A nanobody at a hydrophobic site on an alpha/beta hydrolase

A lone histidine stood out among the leucines, isoleucines and methionines of this site on an alpha/beta hydrolase from Bacteroidota. It lay in a helix, near the exposed edge of a beta strand. All structures and outcomes described here were predicted by computation, and none was tested experimentally.

The target, possibly one domain of the enzyme: EQMIALAKMPFDFGDANISKITAPVLIISGDNDGLDKIELIKTYQLLGGAVAADLGAMPKSQLAIVPAQGHVTLMMQTATILNYLDSFLK

The starting nanobody: EVQLVESGGGLVQAGDSLRLSCTASGRTSNILYIAWFRQAPGKEREFVSVIASYDGSTDYADSVRGRFSISADSAKNTVYLQMNSLKPEDTAVYYCAVPQLLSSSGIVLTRENIHWGQGTQVTVSS

A model of the two together, with the target as the first chain:
């Protein structure tokens, strides 16, 4: 149900359904991929992210905004995506 | 849901070769990569190799670079891991893994959208 909600409503920022998602989520976005970055950060906050973690617990959800990437060119950045995925899976 | 079946594991001697297969069936859309991981007893699962589905590009962990080769046969929905010059340190259960995207507008993944096969045992004796 949470996975279906994410797939049907990608980055519908401010949606109360996003705040109910408890599973860790990895989001990777190109800085020029057409997604609204303000809404992207709000989505990440709803997932428990965007906190000051150095003296506290690290949130389980993760966000990367990759410089100089559109939607198509981001999909071609295999090493970068795998590095973030490997970190997320640990 | 995508389903993954590994095969090709076995008991071999150091210096031998093996070829592992990973066959995907079911819902195969929005697959980003097909990757091999391995896990030795008492150790964390570690990355071995990957092939990207969009352009066929490949990458390898340093410990296997030059000895292992990953390839795909898209007609058979199968990815192969050719393992040459095997060492006792390569002994592990080998898993294939498929991250399947939740969204067409970005890379959005949960652990539930990373699909794993059952694993195939590779044992390399000295």
């Amino acid at each position: 149900e949470q996975m279906i909600a994410l797939a049907k409503m990608p980055f519908d920022f401010g949606d109360a359904n996003i705040s109910k998602i408890t599973a860790p989520v990895l989001i990777i976005s190109g800085d020029n991929d057409g997604l609204d970055k303000i809404e992207l950060i709000k989505t990440y906050q709803l997932l428990g992210g965007a906190v000051a973690a150095d003296l506290g617990a690290m949130p389980k959800s993760q966000l990367a905004i990759v410089p100089a990437q559109g939607h198509v060119t981001l999909m071609m950045q295999t090493a970068t995506i795998l590095n973030y995925l490997d970190s997320f899976l640990k | 849901e995508v389903q993954l079946v590994e095969s090709g594991g076995g008991l071999v001697q150091a210096g031998d070769s093996l070829r592992l297969s990973c066959t995907a069936s079911g819902r195969t859309s929005n697959i980003l990569y097909i990757a091999w991981f391995r896990q030795a007893p008492g150790k964390e699962r570690e990355f071995v190799s990957v092939i990207a589905s969009y352009d066929g590009s490949t990458d390898y962990a340093d410990s296997v670079r030059g000895r292992f080769s990953i390839s795909a046969d898209s007609a058979k929905n199968t990815v192969y891991l050719q393992m040459n010059s095997l060492k006792p340190e390569d002994t592990a259960v080998y898993y294939c893994a498929v991250p399947q995207l939740l969204s067409s507008s970005g890379i959005v993944l949960t652990r539930e959208n990373i699909h794993w096969g059952q694993g195939t045992q590779v044992t390399v004796s000295s």

Residues are numbered sequentially along each chain, without an antibody numbering scheme. In the starting model, the binder's CDR3 loop hydrogen-bonded to that histidine, His71, and paired backbone to backbone with target Leu26 and Ile28. CDR1 and CDR2 lay against the target's helices between Met76 and Leu82. Every mutation was in the binder, and each mutant was made from and compared with the baseline, the best design up to that point.

The first mutant changed Thr110 to Asp in CDR3, where the threonine grazed target Pro24, Val25 and Phe88. Computed binding fell sharply, and the complex could not be modelled with confidence. A carboxylate is costly to strip of water, and these nonpolar neighbours probably offered it nothing in return.

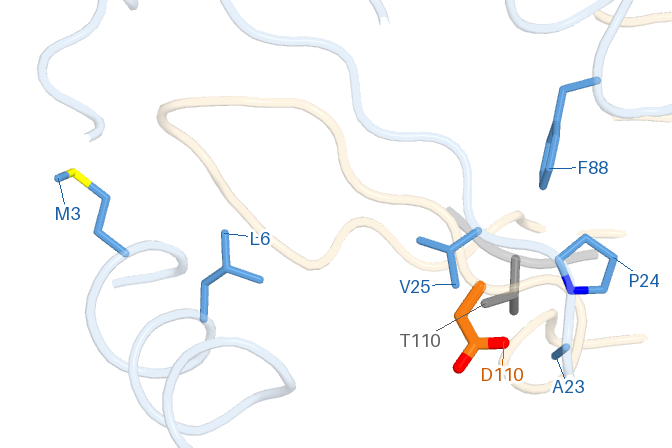
Thr110 to Asp near target Pro24, Val25 and Phe88, with the old side chain gray, the new one orange and target residues blue. Only one of the repeated predictions is pictured each time, with dashes for its possible hydrogen bonds; only those that persist from model to model count as bonds in the text.

In CDR1, Tyr33 to Arg replaced a ring that rested on target Thr78, Ile81 and Leu82. The calculation strongly disfavored it and gave no reliable pose. This largely hydrophobic helix face was probably a poor place for a charge.

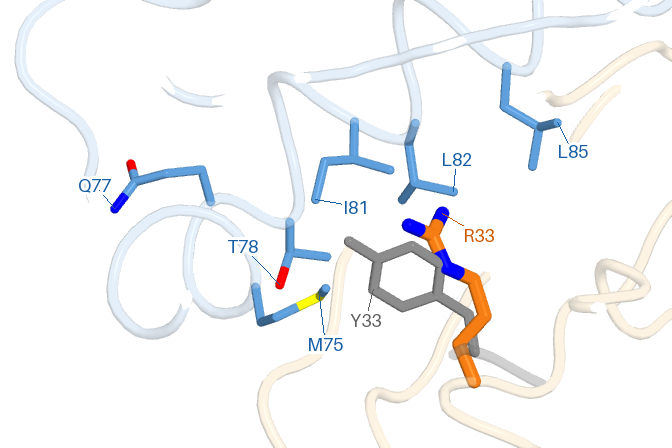
Tyr33 to Arg, laid onto the earlier pose, beside target Thr78, Ile81 and Leu82.

Gly106 to Pro altered a CDR3 residue that only brushed target Ile28 and His71. It was predicted to improve binding and became the baseline. The pose shifted, and the proline nestled against target Ile27, Ser29 and Leu35. Binder Ser103 gained a hydrogen bond to the backbone of target Met9, and binder Arg111 gained contact with target Phe88. The ring probably both filled empty space and stiffened the loop.

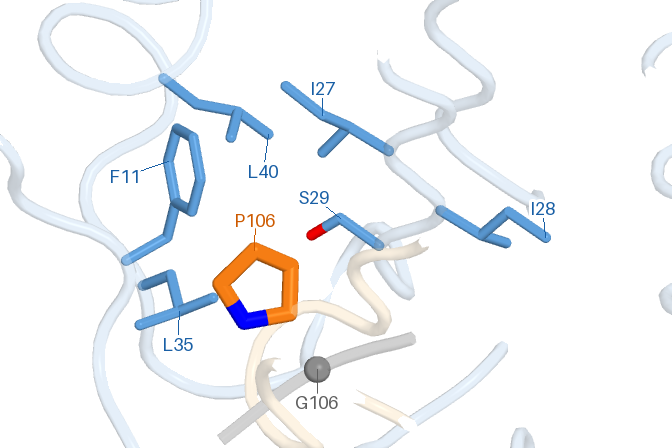
Gly106 to Pro among target Ile27, Ser29 and Leu35.

Ser53 to Glu in CDR2 came with Val108 to Leu in CDR3. The serine lay loosely by the target's N terminus, and the valine skimmed target Phe11 and the strand from Val25 to Ile27. Computed binding hardly moved, so the baseline stayed. The leucine sat more closely against target Phe11, Val25 and Ile27, while the glutamate remained peripheral. Added contact did not guarantee a gain.

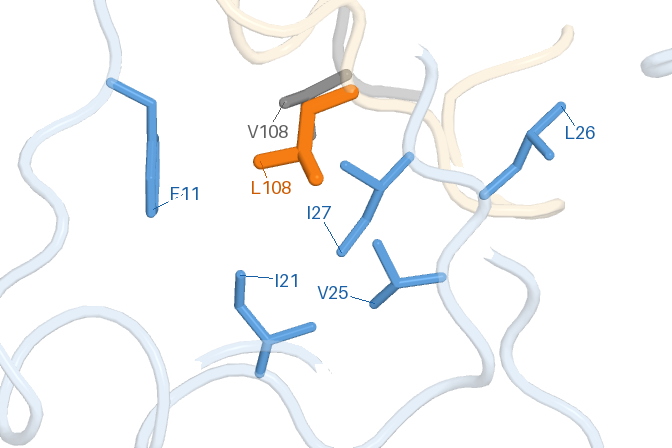
Val108 to Leu beside target Phe11, Val25 and Ile27.

The next mutant combined Leu102 to Ile with Arg111 to Ile. The leucine just reached target Met9, whereas the arginine lay against target Phe88 and Leu89 and hydrogen-bonded to their backbone. The pair was predicted to be tolerated, without displacing the baseline. Ile102 stayed marginal, and Ile111 met target Pro24 and Phe88, forming a backbone hydrogen bond with the former. The arginine's bonds seemed replaceable.

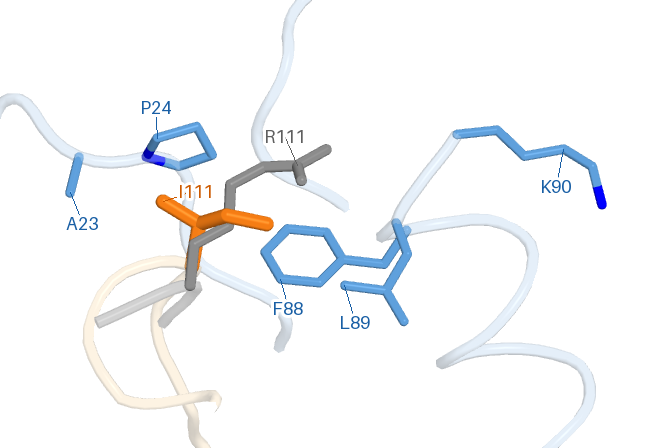
Arg111 to Ile near target Pro24, Phe88 and Leu89.

Ser103 to Asn was paired with Leu109 to Gly. The serine touched target Phe11 and bonded to the Met9 backbone, and the leucine paired through its backbone with target Leu26. Together they were predicted to be severely damaging, leaving no trustworthy pose. Losing the leucine may have destabilized the strand pairing, or asparagine may have crowded the loop.

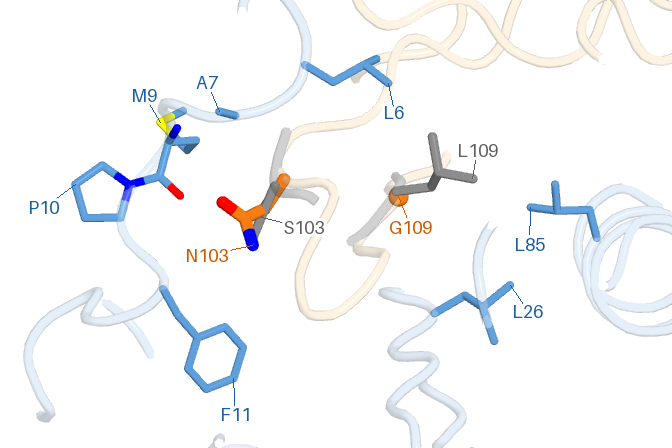
Ser103 to Asn and Leu109 to Gly, with target Met9, Phe11 and Leu26.

Ala52 to Ser, at a slight contact with target Thr78, accompanied Arg111 to Lys, at the contact with target Phe88 and Leu89. Computed binding went up, and both were carried forward. Lysine kept the packing without the hydrogen bonds, and Ser52 remained barely engaged. Elsewhere, binder Ser57 gained a hydrogen bond to target Thr78 and binder Val108 met target Ile27, while Ser103 lost its bond. Neither mutation could be credited individually.

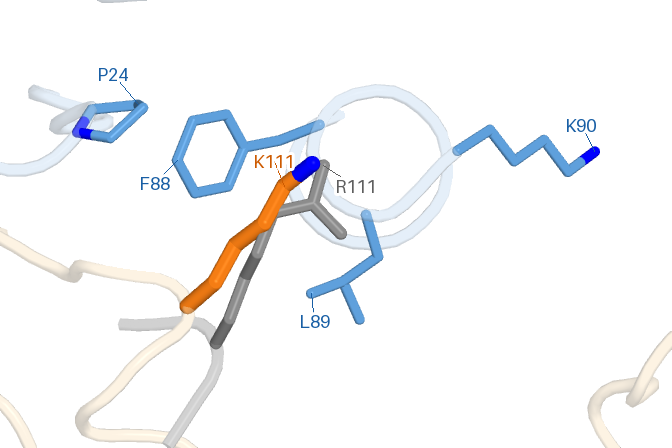
Arg111 to Lys beside target Phe88 and Leu89.

Val108 to Ile and Thr110 to Ser followed. The valine contacted target Ile18 and Ile27, and the threonine target Val25. The calculation was indifferent, and neither was kept. Ile108 lay on target Val25 and Ile27, while Ser110 made only glancing contacts. Position 110 apparently accepted a small neutral side chain far more readily than a charged one.

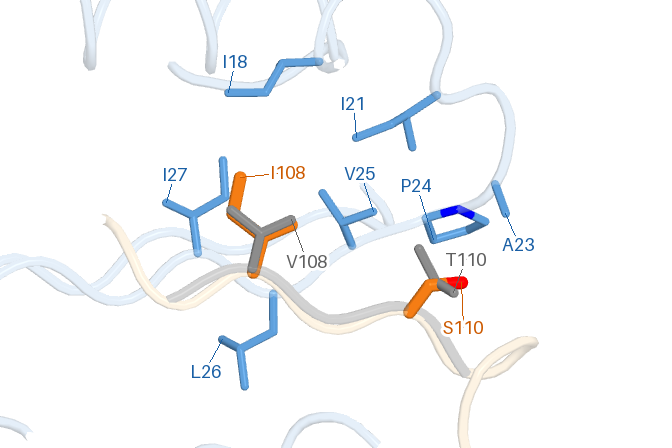
Val108 to Ile and Thr110 to Ser along target Val25, Leu26 and Ile27.

In CDR2, Tyr54 to Arg exchanged a ring lying on target Met75 and Met76. It was predicted to impair binding greatly. The arginine only grazed target Met3 and Met75. Methionine sulfur and methyl groups sit well against aromatic rings, and a flexible, charged chain was probably a poor substitute.

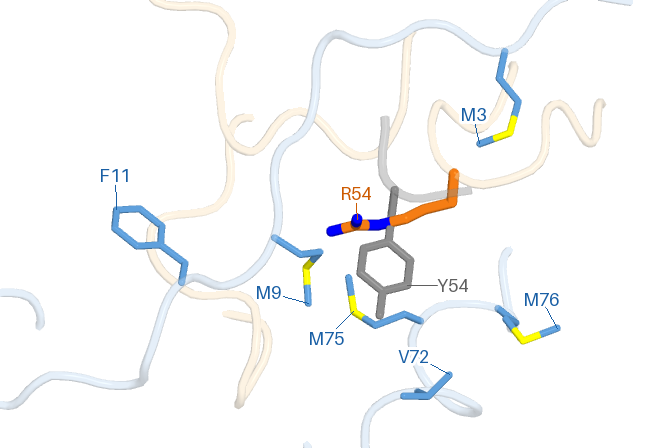
Tyr54 to Arg near target Met3, Met75 and Met76.

Ser103 to Gln was tried with Leu109 to Arg. In this baseline the serine had no persistent target contact, and the leucine still paired with target Leu26. Computed binding dropped steeply, with no dependable pose. As in the earlier mutant at these positions, lengthening the serine or losing the hydrophobic leucine could have been responsible.

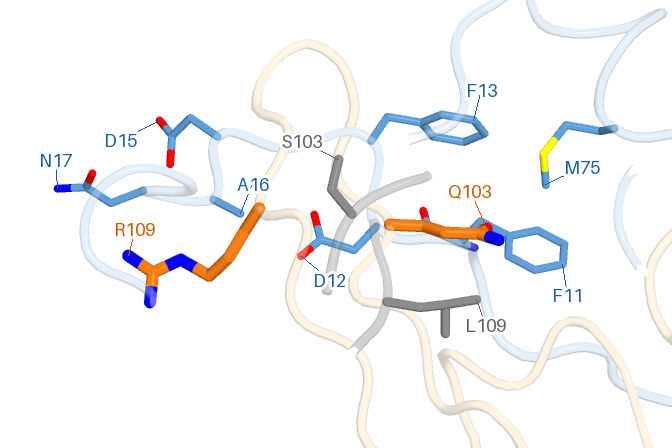
Leu109 to Arg and Ser103 to Gln, laid onto the earlier pose, with target Phe11, Phe13 and Met75.

Asp55 to Asn removed a CDR2 charge at the fringe of target Met76 and Thr78. The calculation disfavored it. Asparagine made the same faint contacts, so these did not explain the loss.

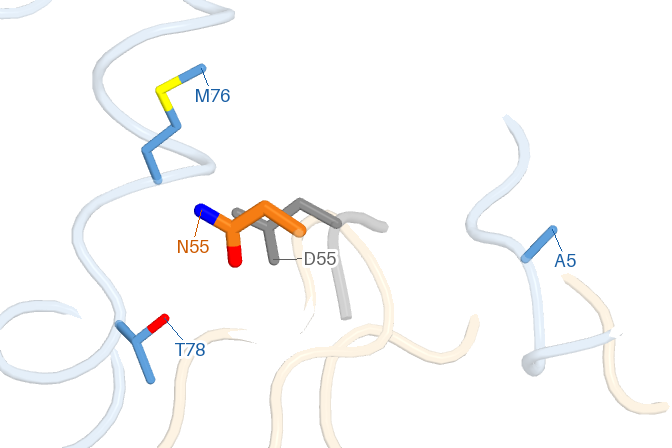
Asp55 to Asn near target Met76 and Thr78.

Tyr33 to Ala, at the contact with target Thr78 and Ile81, was combined with Asp55 to Leu, beside target Met76 and Thr78. Computed binding went down. Ala33 lost steady contact, although Leu55 settled against target Met76. The missing ring was a plausible cause, but so was the missing aspartate.

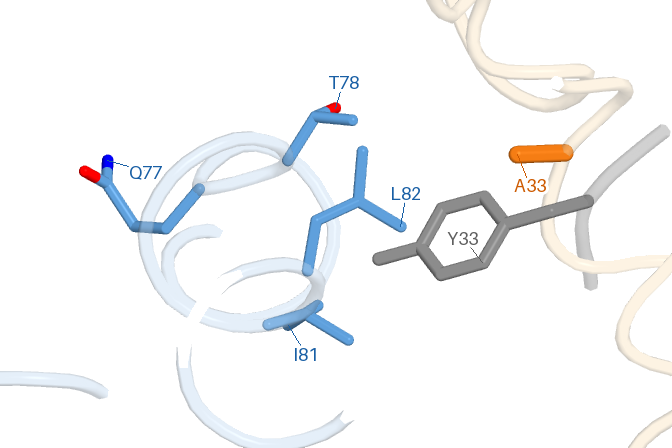
Tyr33 to Ala beside target Thr78, Ile81 and Leu82.

Ser53 to Gly came with Val108 to Tyr. The serine brushed target Ala5 and Leu6, and the valine rested on target Ile18 and Ile27. The mutant was predicted to impair binding. Gly53 lost contact, Tyr108 lay on target Val25 and Ile27, and the pose shifted, breaking the bond from binder Ser57 to target Thr78. Tyrosine may have been too bulky where leucine and isoleucine had fitted, or glycine may have loosened CDR2.

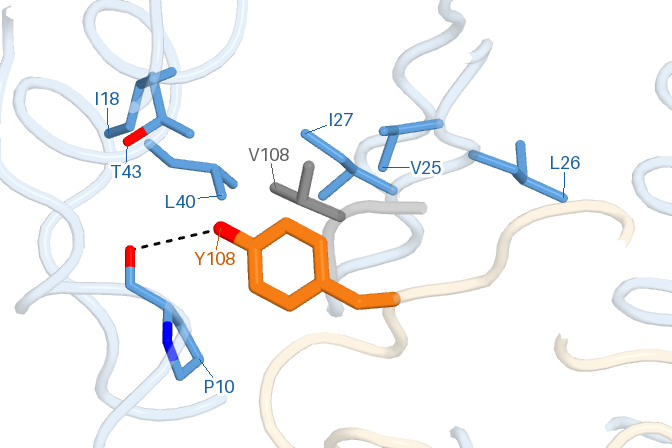
Val108 to Tyr near target Ile18, Val25 and Ile27.

Thr110 to Ser, at target Val25, was next joined by Lys111 to Arg, at target Phe88 and Leu89. Computed binding was essentially unchanged, and the baseline stood. The serine again made light contact, and arginine recovered its bonds to the target backbone. Those bonds apparently gave it little advantage over lysine.

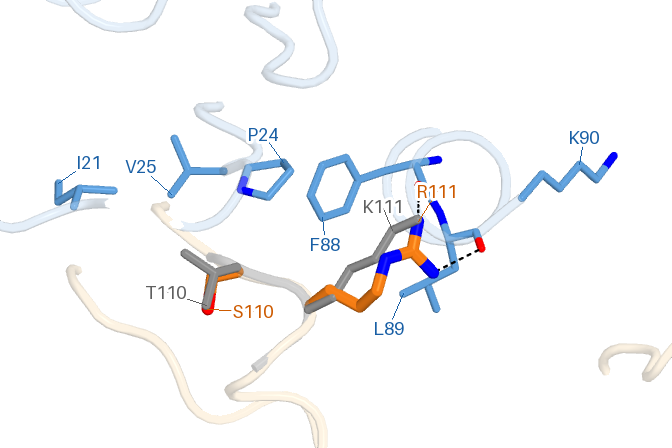
Lys111 to Arg and Thr110 to Ser, with target Val25, Phe88 and Leu89.

Asp55 to Ile put a branched hydrophobe where the aspartate skirted target Met76 and Thr78. It was predicted to be damaging. Isoleucine reached target Met76, but binder Tyr54 lost contact with that methionine. Since asparagine was also disfavored, the aspartate may have mattered for its charge or for shaping CDR2.

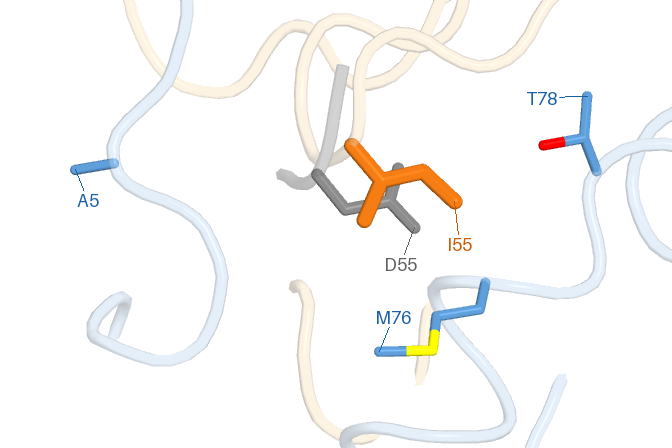
Asp55 to Ile near target Met76 and Thr78.

Ser29 to Asn changed a CDR1 residue with no lasting target contact. It was predicted to be neutral and was not retained. The asparagine also stayed clear of the target, which probably explained the indifference.

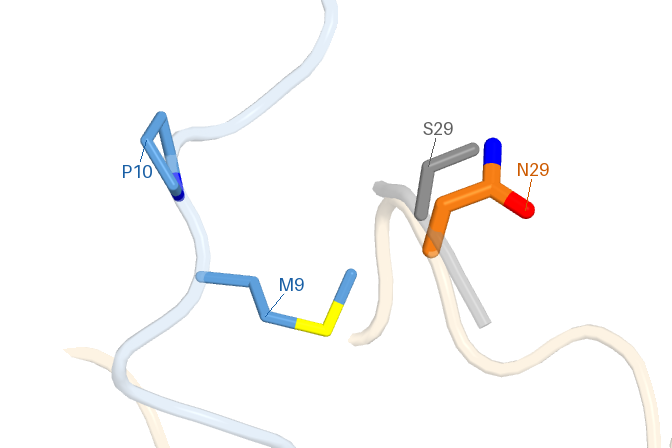
Binder Ser29 to Asn, with target Met9 and Pro10.

Tyr33 to Gln, on target Thr78 and Ile81, was paired with Asp55 to Tyr, at the edge of target Met76 and Thr78. The calculation disfavored the combination. Glutamine kept the old contacts, and Tyr55 lay on target Met75 and Met76, while binder Tyr54 lost Met76. Because replacing Asp55 alone had already been unfavorable, the glutamine's share was uncertain.

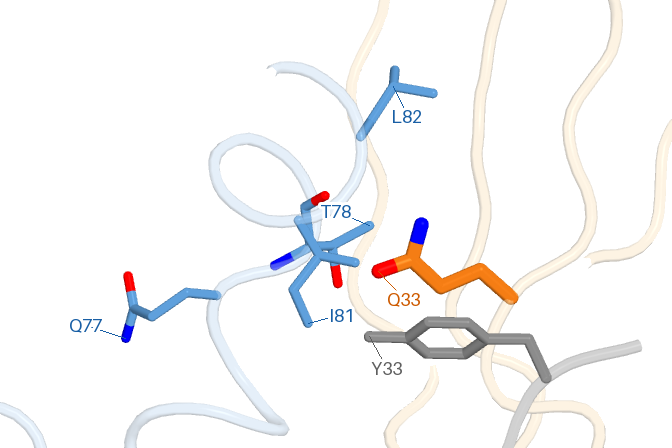
Tyr33 to Gln beside target Thr78 and Ile81.

Tyr33 to Phe removed the hydroxyl from the ring on target Thr78 and Ile81, while Ser53 to Trp enlarged a residue just touching target Ala5 and Leu6. The pair was predicted to be advantageous and became the baseline. Phe33 extended its contacts to target Leu82 and Leu85, whereas Trp53 only grazed target Gln2. Binder Ser103 gained bonds to the backbone of target Met9 and Phe11. A wholly nonpolar ring may have suited the helix better, although its effect was not isolated.

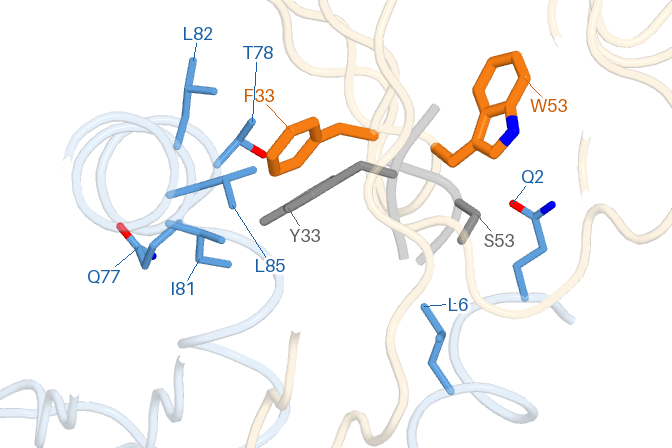
Tyr33 to Phe and Ser53 to Trp, with target Gln2, Thr78, Ile81, Leu82 and Leu85.

Pro106 to Ala was combined with Lys111 to Arg. The proline lay against target Phe13, Ile27, Ser29 and Leu35, and the lysine against target Phe88 and Leu89. Computed binding declined. Alanine made only faint contacts, arginine bonded to the backbone of target Leu89, and the pose shifted. As arginine had been tolerated earlier, losing the proline was the likelier cause.

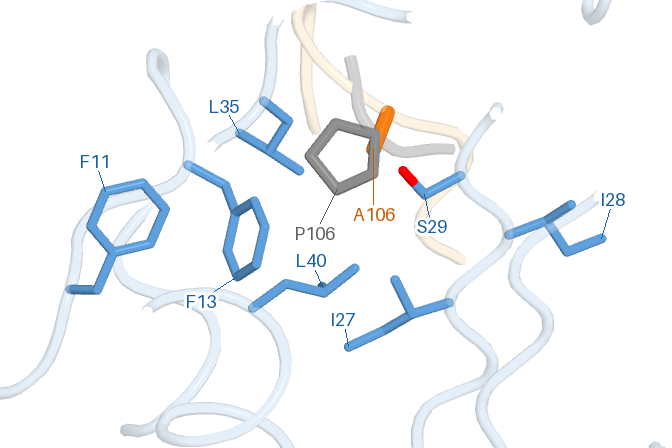
Pro106 to Ala among target Phe13, Ile27, Ser29 and Leu35.

The best design thus carried Tyr33 to Phe, Ala52 to Ser, Ser53 to Trp, Gly106 to Pro and Arg111 to Lys. Its interface was modelled with confidence, and it was predicted to bind far better than the starting nanobody.

The final sequence: EVQLVESGGGLVQAGDSLRLSCTASGRTSNILFIAWFRQAPGKEREFVSVISWYDGSTDYADSVRGRFSISADSAKNTVYLQMNSLKPEDTAVYYCAVPQLLSSSPIVLTKENIHWGQGTQVTVSS

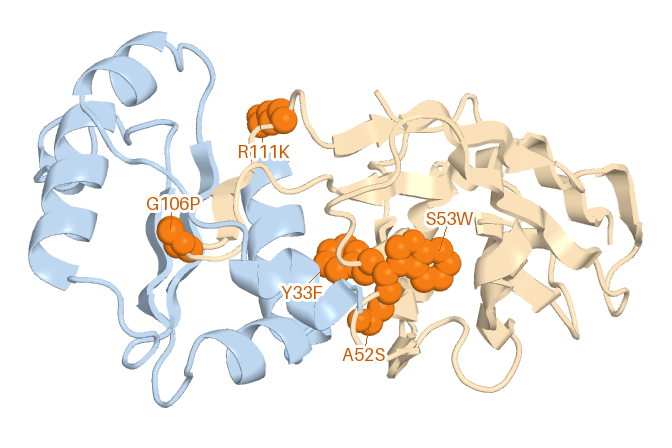
The final complex, with the target pale blue, the binder pale orange and the side chains that differ from the start as orange spheres.

The predictions favored a binder that joined the target's strand edge and covered the hydrophobic surfaces around it. In CDR3, binder Ile107 and Leu109 supplied backbone pairing, and Ile107 also lay against target Leu74, Met75 and Ile81. Binder Ser103 to Ser105 hydrogen-bonded to the target backbone between Leu6 and Phe11, with Ser104 also reaching target His71. Proline at binder position 106 was the only substitution shown to be favorable on its own. On the helices, the calculation preferred aromatic rings, with binder Phe33 spanning target Thr78 to Leu85 and binder Tyr54 on the methionines.

The predictions allowed a medium aliphatic side chain at binder position 108, threonine or serine at 110, and lysine, arginine or isoleucine at 111. They argued against arginine at 33 or 54, aspartate at 110, and replacing Ser103 and Leu109 together. They also favored keeping Asp55, even though hydrophobic replacements touched the target more closely.